# Shaping a minibinder against the Shiga toxin A subunit

The target was the Shiga toxin A subunit from Enterobacterales, possibly a single domain of it. The site considered here comprised several β-strands and neighbouring helices.

Target sequence: MIKNSALFTFIICVNASAGVTPESCLDINRSVGVSMTDALVADLDIKESDILVDKTKLSLLSTNNVTPELAETLARKNYSTESTHFFSIDKGKQMFMESNAKNIIVKYDYINHKNKHIVTLASLLINDDECSVNFNGYIIVKREF

Starting minibinder, 63 residues: MKIIKVPADDLEELMLLYLEHFAKNPNVIPEFEPLSDEELEEGIKRLDKLMEDFNAGKITVKD

Modelled complex:
Amino acid sequence: MIKNSALFTFIICVNASAGVTPESCLDINRSVGVSMTDALVADLDIKESDILVDKTKLSLLSTNNVTPELAETLARKNYSTESTHFFSIDKGKQMFMESNAKNIIVKYDYINHKNKHIVTLASLLINDDECSVNFNGYIIVKREF
Amino acid sequence: MKIIKVPADDLEELMLLYLEHFAKNPNVIPEFEPLSDEELEEGIKRLDKLMEDFNAGKITVKD
Repeated sequence: MIKNSALFTFIICVNASAGVTPESCLDINRSVGVSMTDALVADLDIKESDILVDKTKLSLLSTNNVTPELAETLARKNYSTESTHFFSIDKGKQMFMESNAKNIIVKYDYINHKNKHIVTLASLLINDDECSVNFNGYIIVKREF
Repeated sequence: MKIIKVPADDLEELMLLYLEHFAKNPNVIPEFEPLSDEELEEGIKRLDKLMEDFNAGKITVKD
């Protein structure tokens, strides 16, 4: 019994120490998936119930380091849209570059009940700590509904 | 949000300028003409190379 408890603890510790990777963020039910699905529902005037969300295919297309230019652009955008400024633009820029930040491009292939597709490409920031640093925006490359 | 229609030829350029475009035009969502899966895959490969070169400072959008 004690040896089984020690092995269980060791397994949990190993899993808990695994860092966030771009591939590990590709989950339709977590931030990378939910962010795009919510944007799609809001912007295309469709209902989430019209989509077979759990059948959505996610593909990682590229991963790049966050450049200072990108980080500044995002910090300035957030600053200009916030009603309350908790951070300077320079501080926001630093925060977007922390923890080995990456800009990832993800392809989402949504399908509805009639076997029709919407395909998007989105840009997102992740880092070694989380998949939810920022949802940068998206483009639509196929729209059948 | 405003969805605009975009010719397929602009995919590579728009994705290269992806972050500058969306930061400057947050209310606009580009909708490209439908691409075949082959055209999309090929465009993304070229875009990935261009983004690599842009991030390395080998090319610029302007000057």

Every structure and binding effect below was computed from modelled interfaces, not measured. Each design added mutations to the best binder so far, called the template. Residues belong to the binder unless labelled as the target's.

## The binder's strands and first helix

The first design changed Ile3 to Val, Leu11 to Arg, Met15 to Arg and Leu35 to Ile: a poorer predicted binder than the starting template. Neither could be placed reliably on the target, so no contacts explained the difference.

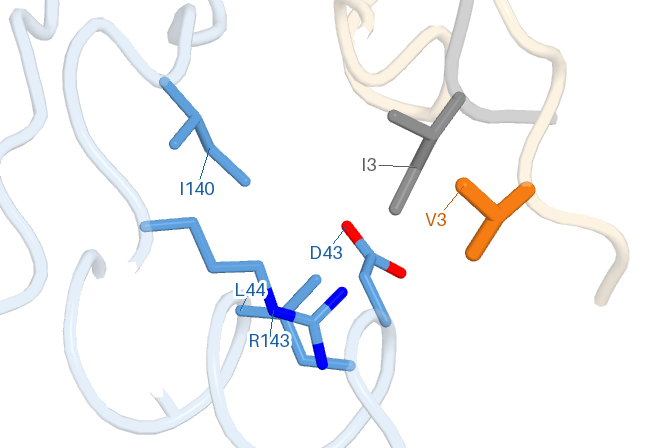
Ile3 to Val near target Leu44 and Ile140, with the old side chain gray, the new one orange and target residues blue. Here and below, any dashes link polar atoms that lie close in one sampled model; the description keeps to bonds found in a majority of the models.

Once Leu19 went to His, Pro30 to Ala and Glu31 to Gln, the binder was expected to grip more loosely. These helix and strand mutations left its position unresolved.

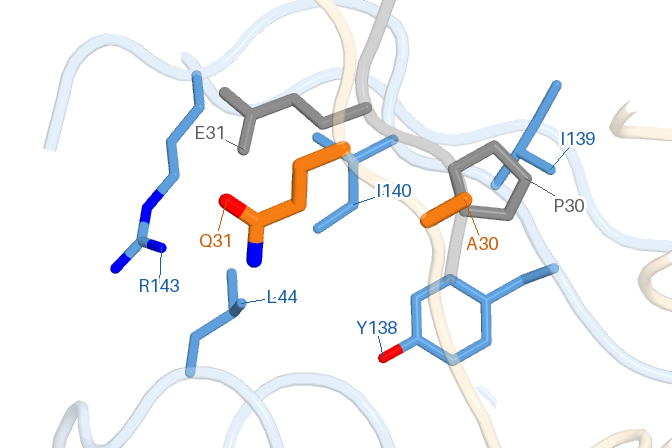
Glu31 to Gln and Pro30 to Ala near target Ile139, Ile140 and Arg143.

Against the same template, Met15 to Glu, Val28 to Leu and Ile29 to Val lowered predicted affinity. The second strand stayed hydrophobic, but there was still no dependable complex to interpret.

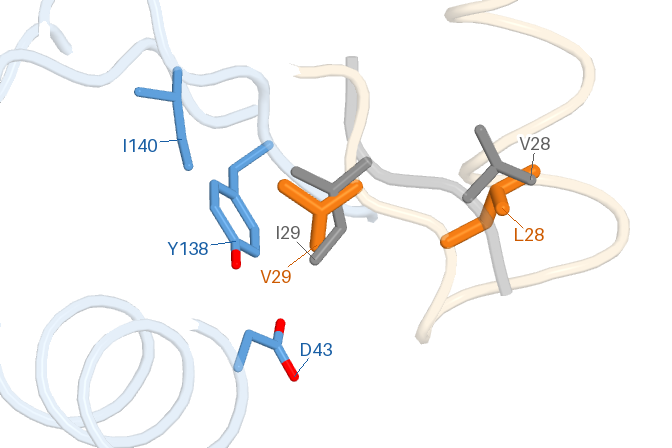
Ile29 to Val and Val28 to Leu near target Asp43, Tyr138 and Ile140.

## Both helices and the target's sheet

Next came Phe22 to Leu, Asp48 to Ala and Glu52 to Ser; computed affinity increased greatly, and this design became the template. A well-defined complex emerged. In the first helix, Leu22 rested against target Leu74 and Asn136, its backbone hydrogen-bonding to target Lys77. In the second, Ala48 met target Leu61, and Ser52 hydrogen-bonded to target Ser62 and Asn64. Smaller side chains and less negative charge may have let the helices settle, though no mutation could be credited alone.

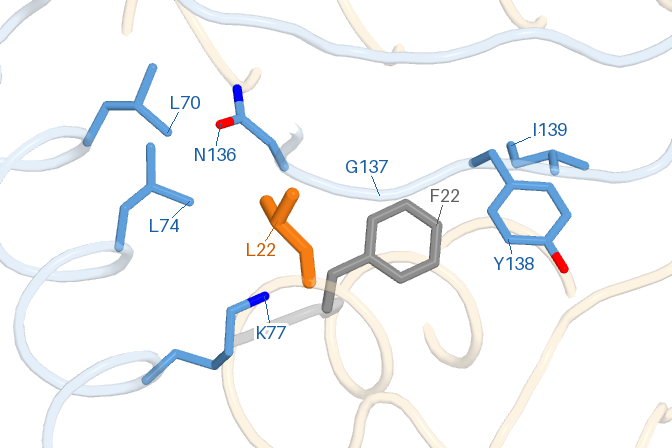
Phe22 to Leu near target Leu74, Lys77 and Asn136.

With Met15 to Glu, Tyr18 to Glu, Phe32 to Tyr and Leu35 to Glu, the modelled complex seemed more tightly bound, and all four were carried forward. Glu18 kept the tyrosine's contact with target Ile139 but left target Tyr138. Tyr32 preserved a backbone pairing with target Ile140, while positions 15 and 35 made no lasting contact before or after. Leu22 traded its earlier packing for target Gly137, His21's backbone bonded to target Lys77, and Pro26 met that lysine too. The gain may have reflected a reseated first helix.

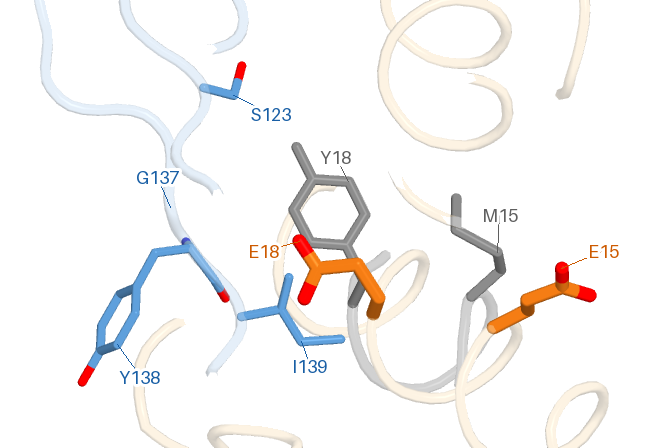
Tyr18 to Glu and Met15 to Glu near target Tyr138 and Ile139.

## The end of the first helix

When His21 to Leu, Ala23 to Leu, Pro30 to Gly and Ala56 to Asn were applied, binding was predicted to weaken sharply. His21 had hydrogen-bonded to the backbone of target Tyr138, which a leucine side chain cannot do, and Leu21 disengaged. Gly30 kept its backbone pairing but lost proline's packing against target Ile139. Leu23 only grazed the surface, and Asn56 resting on target Thr67 apparently did not compensate.

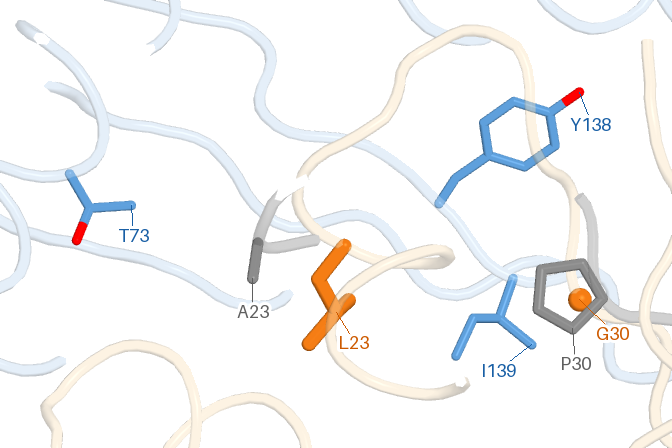
Pro30 to Gly and Ala23 to Leu near target Thr73, Tyr138 and Ile139.

Glu18 to Tyr, Leu22 to Phe, Tyr32 to Phe and Ser52 to Glu restored starting residues: a far poorer binder than the template, by prediction. Phe22 reached target Leu70, Leu74, Ser123 and Asn136, so broader packing was no guarantee of improvement. Glu52 lost serine's hydrogen bond to target Asn64, and Asn55 lost its bond to target Ser123, suggesting that the longer, charged side chain unsettled the second helix.

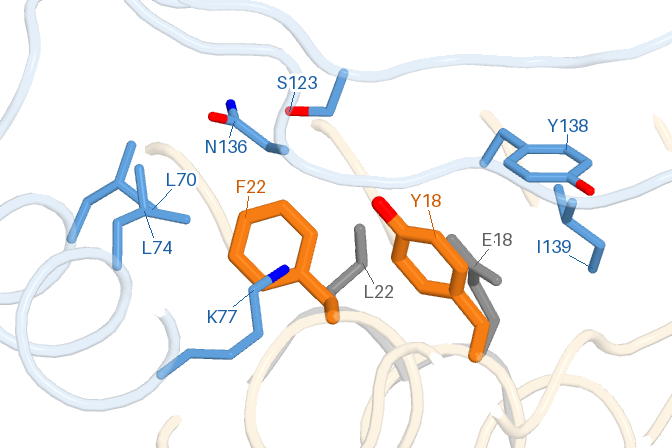
Leu22 to Phe and Glu18 to Tyr near target Leu70, Leu74 and Tyr138.

Once Leu22 became Lys, Lys24 became Tyr and Ile29 became Val, the modelled grip was much looser. Lys22 lost leucine's packing on target Gly137 and the backbone bond to target Lys77, perhaps through repulsion between the lysines. Neighbouring His21 let go of target Gly137 and Tyr138, although Val29 retained its strand contacts.

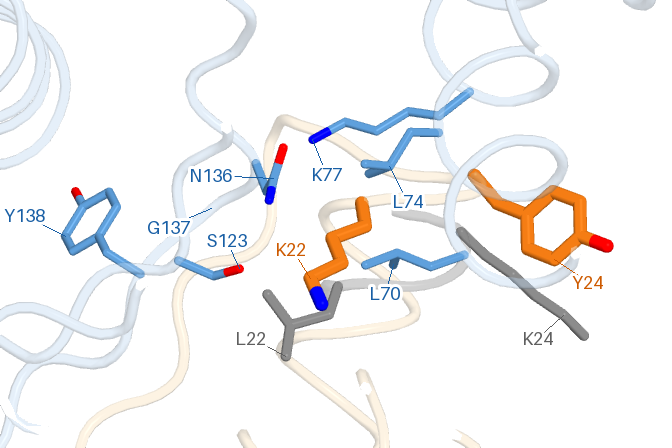
Leu22 to Lys and Lys24 to Tyr near target Lys77 and Gly137.

## The paired strand and its neighbours

Relative to the template, Asp9 to Lys, His21 to Phe and Pro30 to Ile greatly lowered predicted affinity. The binder no longer had a reliable placement. Asp9 had made no steady contact, so the likelier causes were removing His21's polar ring or Pro30's backbone constraint.

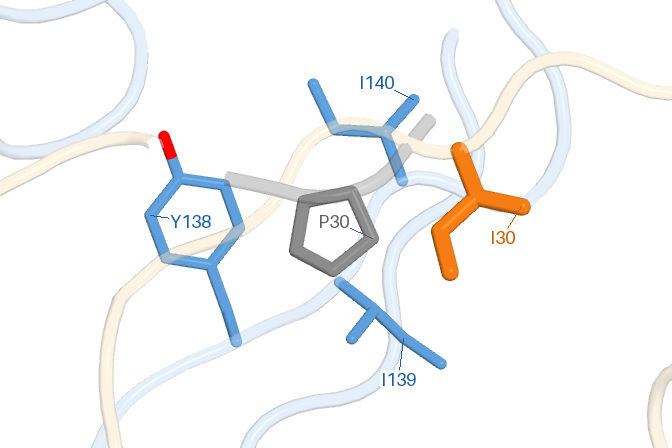
Pro30 to Ile near target Tyr138, Ile139 and Ile140.

Another design combined Ile29 to Lys, Pro30 to Leu, Pro34 to Arg and Ile44 to Trp; computed affinity fell steeply, and the binding geometry became uncertain. Ile29 had lain against target Tyr138 and Ile140, and Ile44 against target Lys107 and Val141. Charge at the first spot and bulk at the second plausibly disrupted that packing.

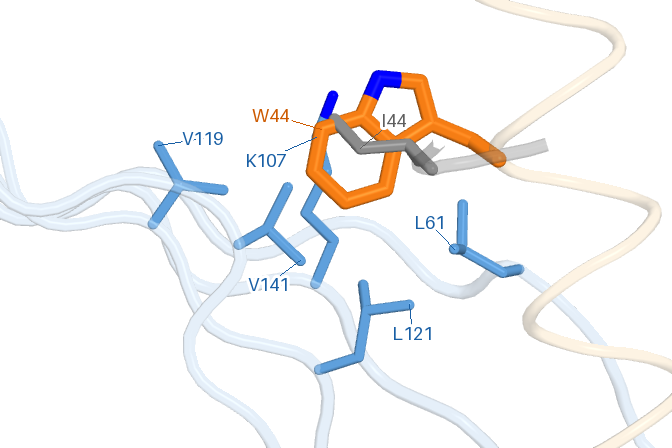
Ile44 to Trp near target Lys107, Leu121 and Val141.

With Ile3 to Val, Glu31 to Lys and Ala56 to Val, the predicted complex seemed far looser and lacked a settled arrangement. Ile3 had touched target Leu44, while Glu31 had formed a salt bridge with target Arg143. Reversing that charge was a likely, though unisolated, cause.

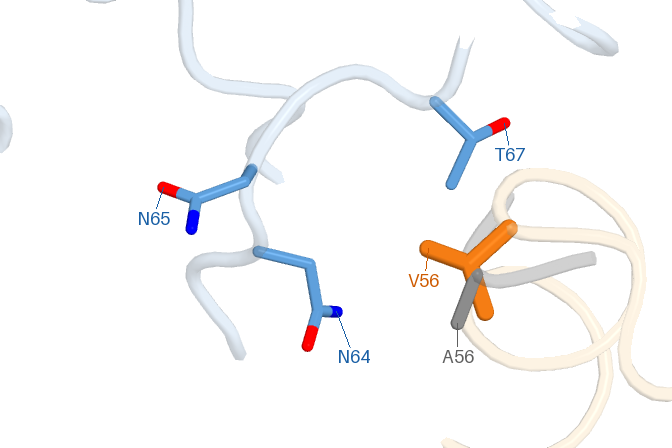
Ala56 to Val near target Asn64, Asn65 and Thr67.

When Ile29 to Lys, Pro30 to Asn, Glu31 to Trp and Ile44 to Met were introduced, binding was expected to weaken greatly. No trustworthy placement remained, perhaps because the strand gave up hydrophobic side chains and its salt-bridging carboxylate together.

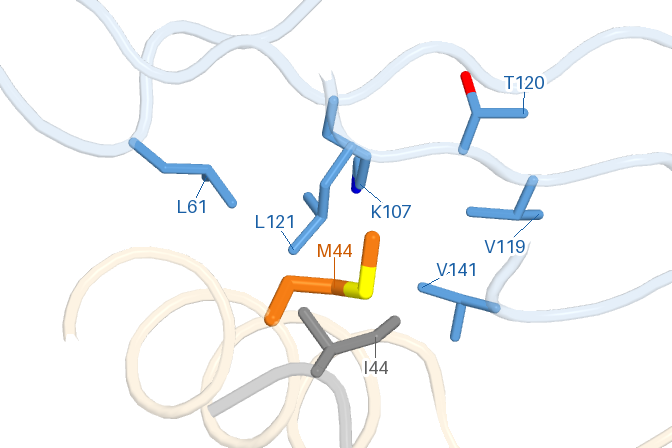
Ile44 to Met near target Lys107, Leu121 and Val141.

## The face of the first helix

Glu20 to Val, His21 to Phe, Asn27 to Asp and Pro30 to Ile made a much poorer predicted binder. Ile30 preserved proline's contacts, but the helix shifted: Val20 met target Gly137, Phe21 moved to target Ser123 and Asn136, and Leu14 and Glu18 left target Ile139. Histidine's hydrogen bonding may have been keeping the helix aligned.

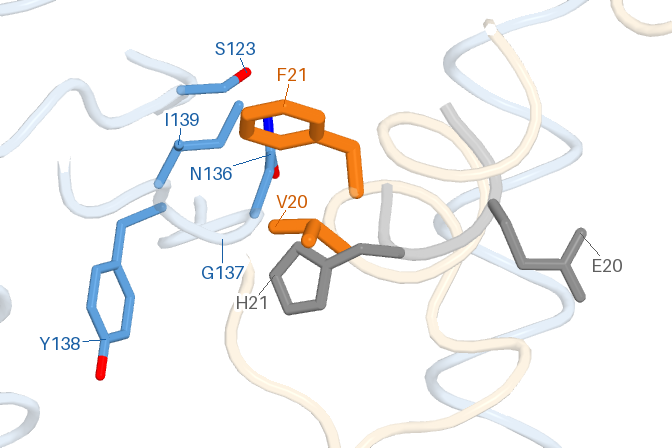
His21 to Phe and Glu20 to Val near target Ser123, Asn136 and Gly137, with the old binder overlaid on the new pose.

Once Glu18 went to Tyr, Ile29 to Val and Ser52 to Glu, the binder was predicted to hold on less tightly. Tyr18 regained target Tyr138 and Val29 kept isoleucine's partners, but Glu52 again forfeited the bond to target Asn64. The penalty was smaller than when Tyr18 and Glu52 came with Phe22 and Phe32, hinting that Leu22 or Tyr32 mattered.

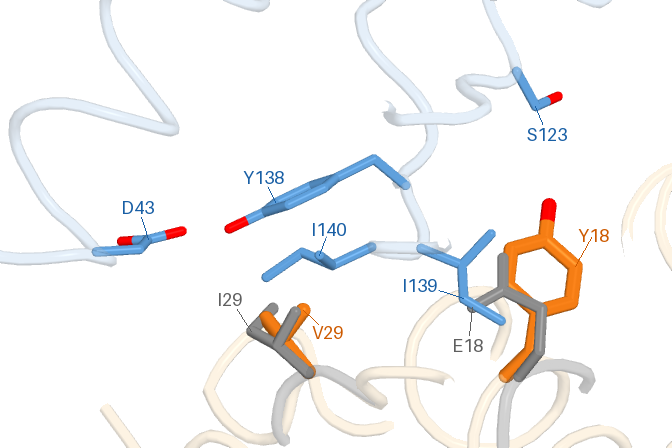
Ile29 to Val and Glu18 to Tyr near target Tyr138, Ile139 and Ile140.

With the template as baseline, Glu18 to Phe, His21 to Thr and Leu22 to Asp cut computed affinity sharply. Phe18 still met target Ile139, but Thr21 and Asp22 merely brushed target Lys77. These short polar residues apparently could not reproduce the fit around target Gly137.

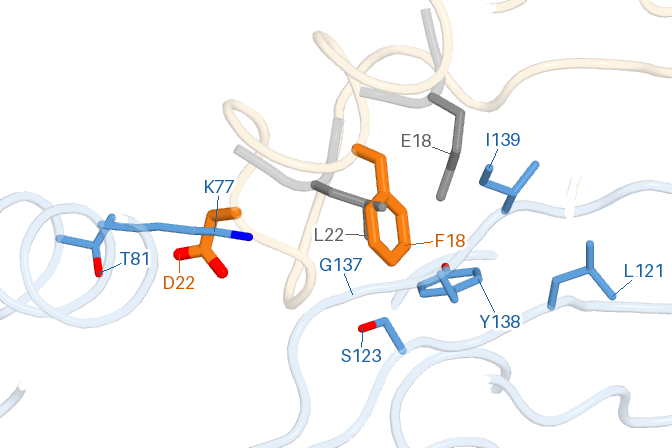
Leu22 to Asp and Glu18 to Phe near target Lys77, Gly137 and Ile139, with the old binder overlaid on the new pose.

## Along the second helix

Next were Glu18 to Trp, Leu40 to Arg and Leu47 to Phe; predicted affinity dropped far below the template's. Both aromatic rings spread across more of the target, but Arg40 put a positive charge beside target Lys142, where leucine had packed. That repulsion, and the loss of Glu31's salt bridge, may have outweighed a new bridge between Glu41 and target Lys107.

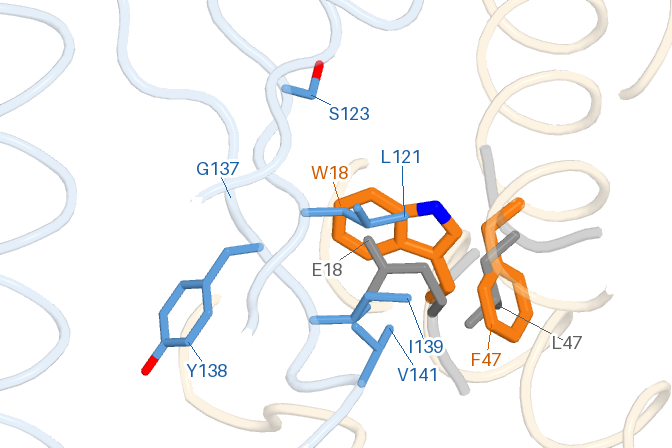
Glu18 to Trp and Leu47 to Phe near target Leu121, Ile139 and Val141.

With Leu40 to His, Ile44 to His, Ser52 to Tyr and Phe54 to Asn, the modelled complex seemed much more loosely bound and had no clear geometry. Leu40 and Ile44 had both covered target Val141, a nonpolar surface probably ill suited to histidines.

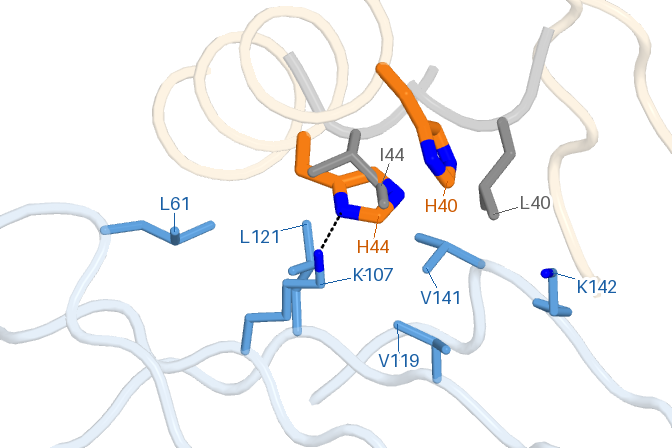
Ile44 to His and Leu40 to His near target Lys107, Val141 and Lys142.

When Lys24 to Arg, Pro30 to Val, Tyr32 to Arg and Met51 to Tyr were applied, predicted binding weakened greatly. Flexible Met51 had nestled against target Ile105, Leu121 and Ala122. Tyrosine left the latter two and hydrogen-bonded to target Asn103 and Ser123, while Val30 lost contact with target Ile139. Arg32 kept its backbone pairing. The new polar bonds seemingly did not repay the lost packing.

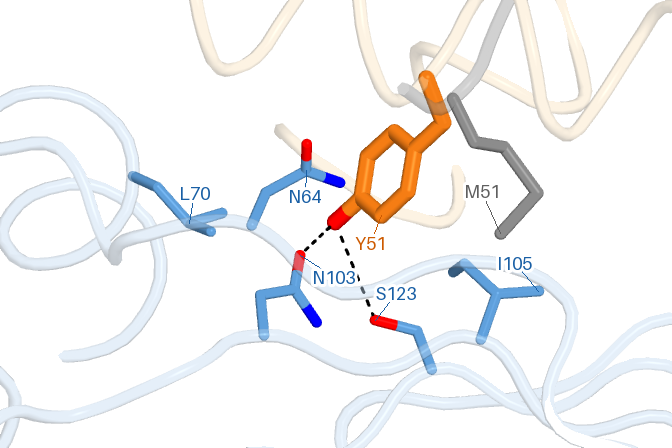
Met51 to Tyr near target Asn103, Ile105 and Ser123, with the old binder overlaid on the new pose.

Leu14 to Pro, Ile29 to Thr and Ser52 to Glu gave a far poorer predicted binder, with no dependable position on the target. Leu14 had rested on target Ile139, and proline probably distorted its helix. The other mutations made a hydrophobic contact more polar and removed serine's hydroxyl.

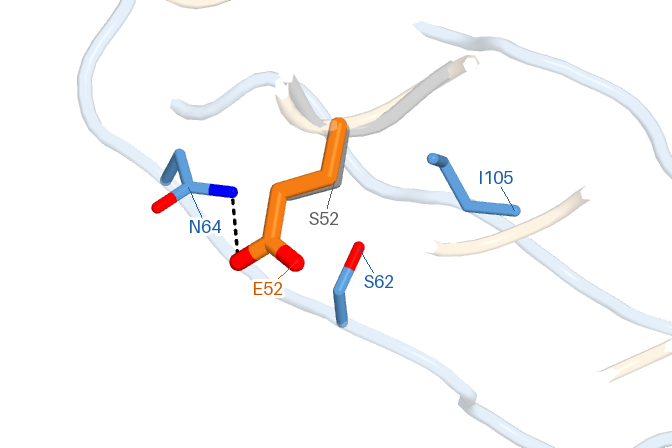
Ser52 to Glu near target Ser62, Asn64 and Ile105.

## The whole interface

The best design was the fifth, predicted to bind far better than the start. It carried Met15 to Glu, Tyr18 to Glu, Phe22 to Leu, Phe32 to Tyr, Leu35 to Glu, Asp48 to Ala and Glu52 to Ser.

Final sequence: MKIIKVPADDLEELELLELEHLAKNPNVIPEYEPESDEELEEGIKRLAKLMSDFNAGKITVKD

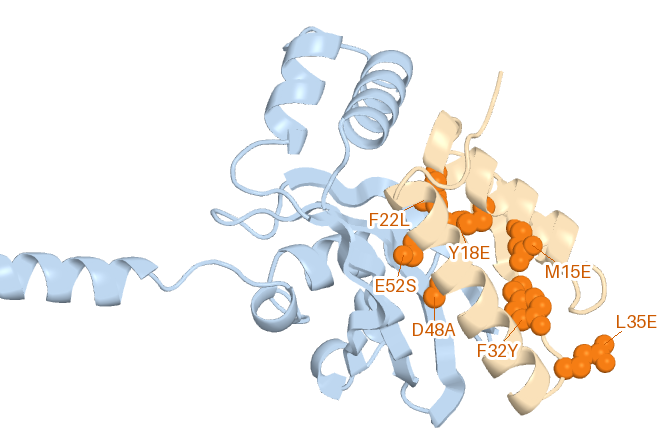
The final complex, with the target pale blue, the binder pale orange and side chains that differ from the start as orange spheres.

Because mutations always came in groups, individual preferences remained inferences. The predictions favored a strand paired with target Ile140 through the backbones of Pro30 and Tyr32, with hydrophobic Ile29 against target Tyr138 and acidic Glu31 facing target Arg143.

In the first helix, they favored Leu14 and Glu18 on target Ile139, with hydrogen-bonding His21 and aliphatic Leu22 beside target Lys77 and Gly137. In the second, nonpolar Leu40, Ile44, Leu47 and Met51 covered the sheet, while small polar Ser52 and Asn55 bonded to target Asn64, Asn103 and Ser123.

The predictions went against designs that replaced His21 or Pro30, put positive charge at 22, 31 or 40 near the target's basic residues, or enlarged Ser52. Larger aromatic rings at 18, 22 and 47 often added contacts, but the designs introducing them were all predicted to bind less well.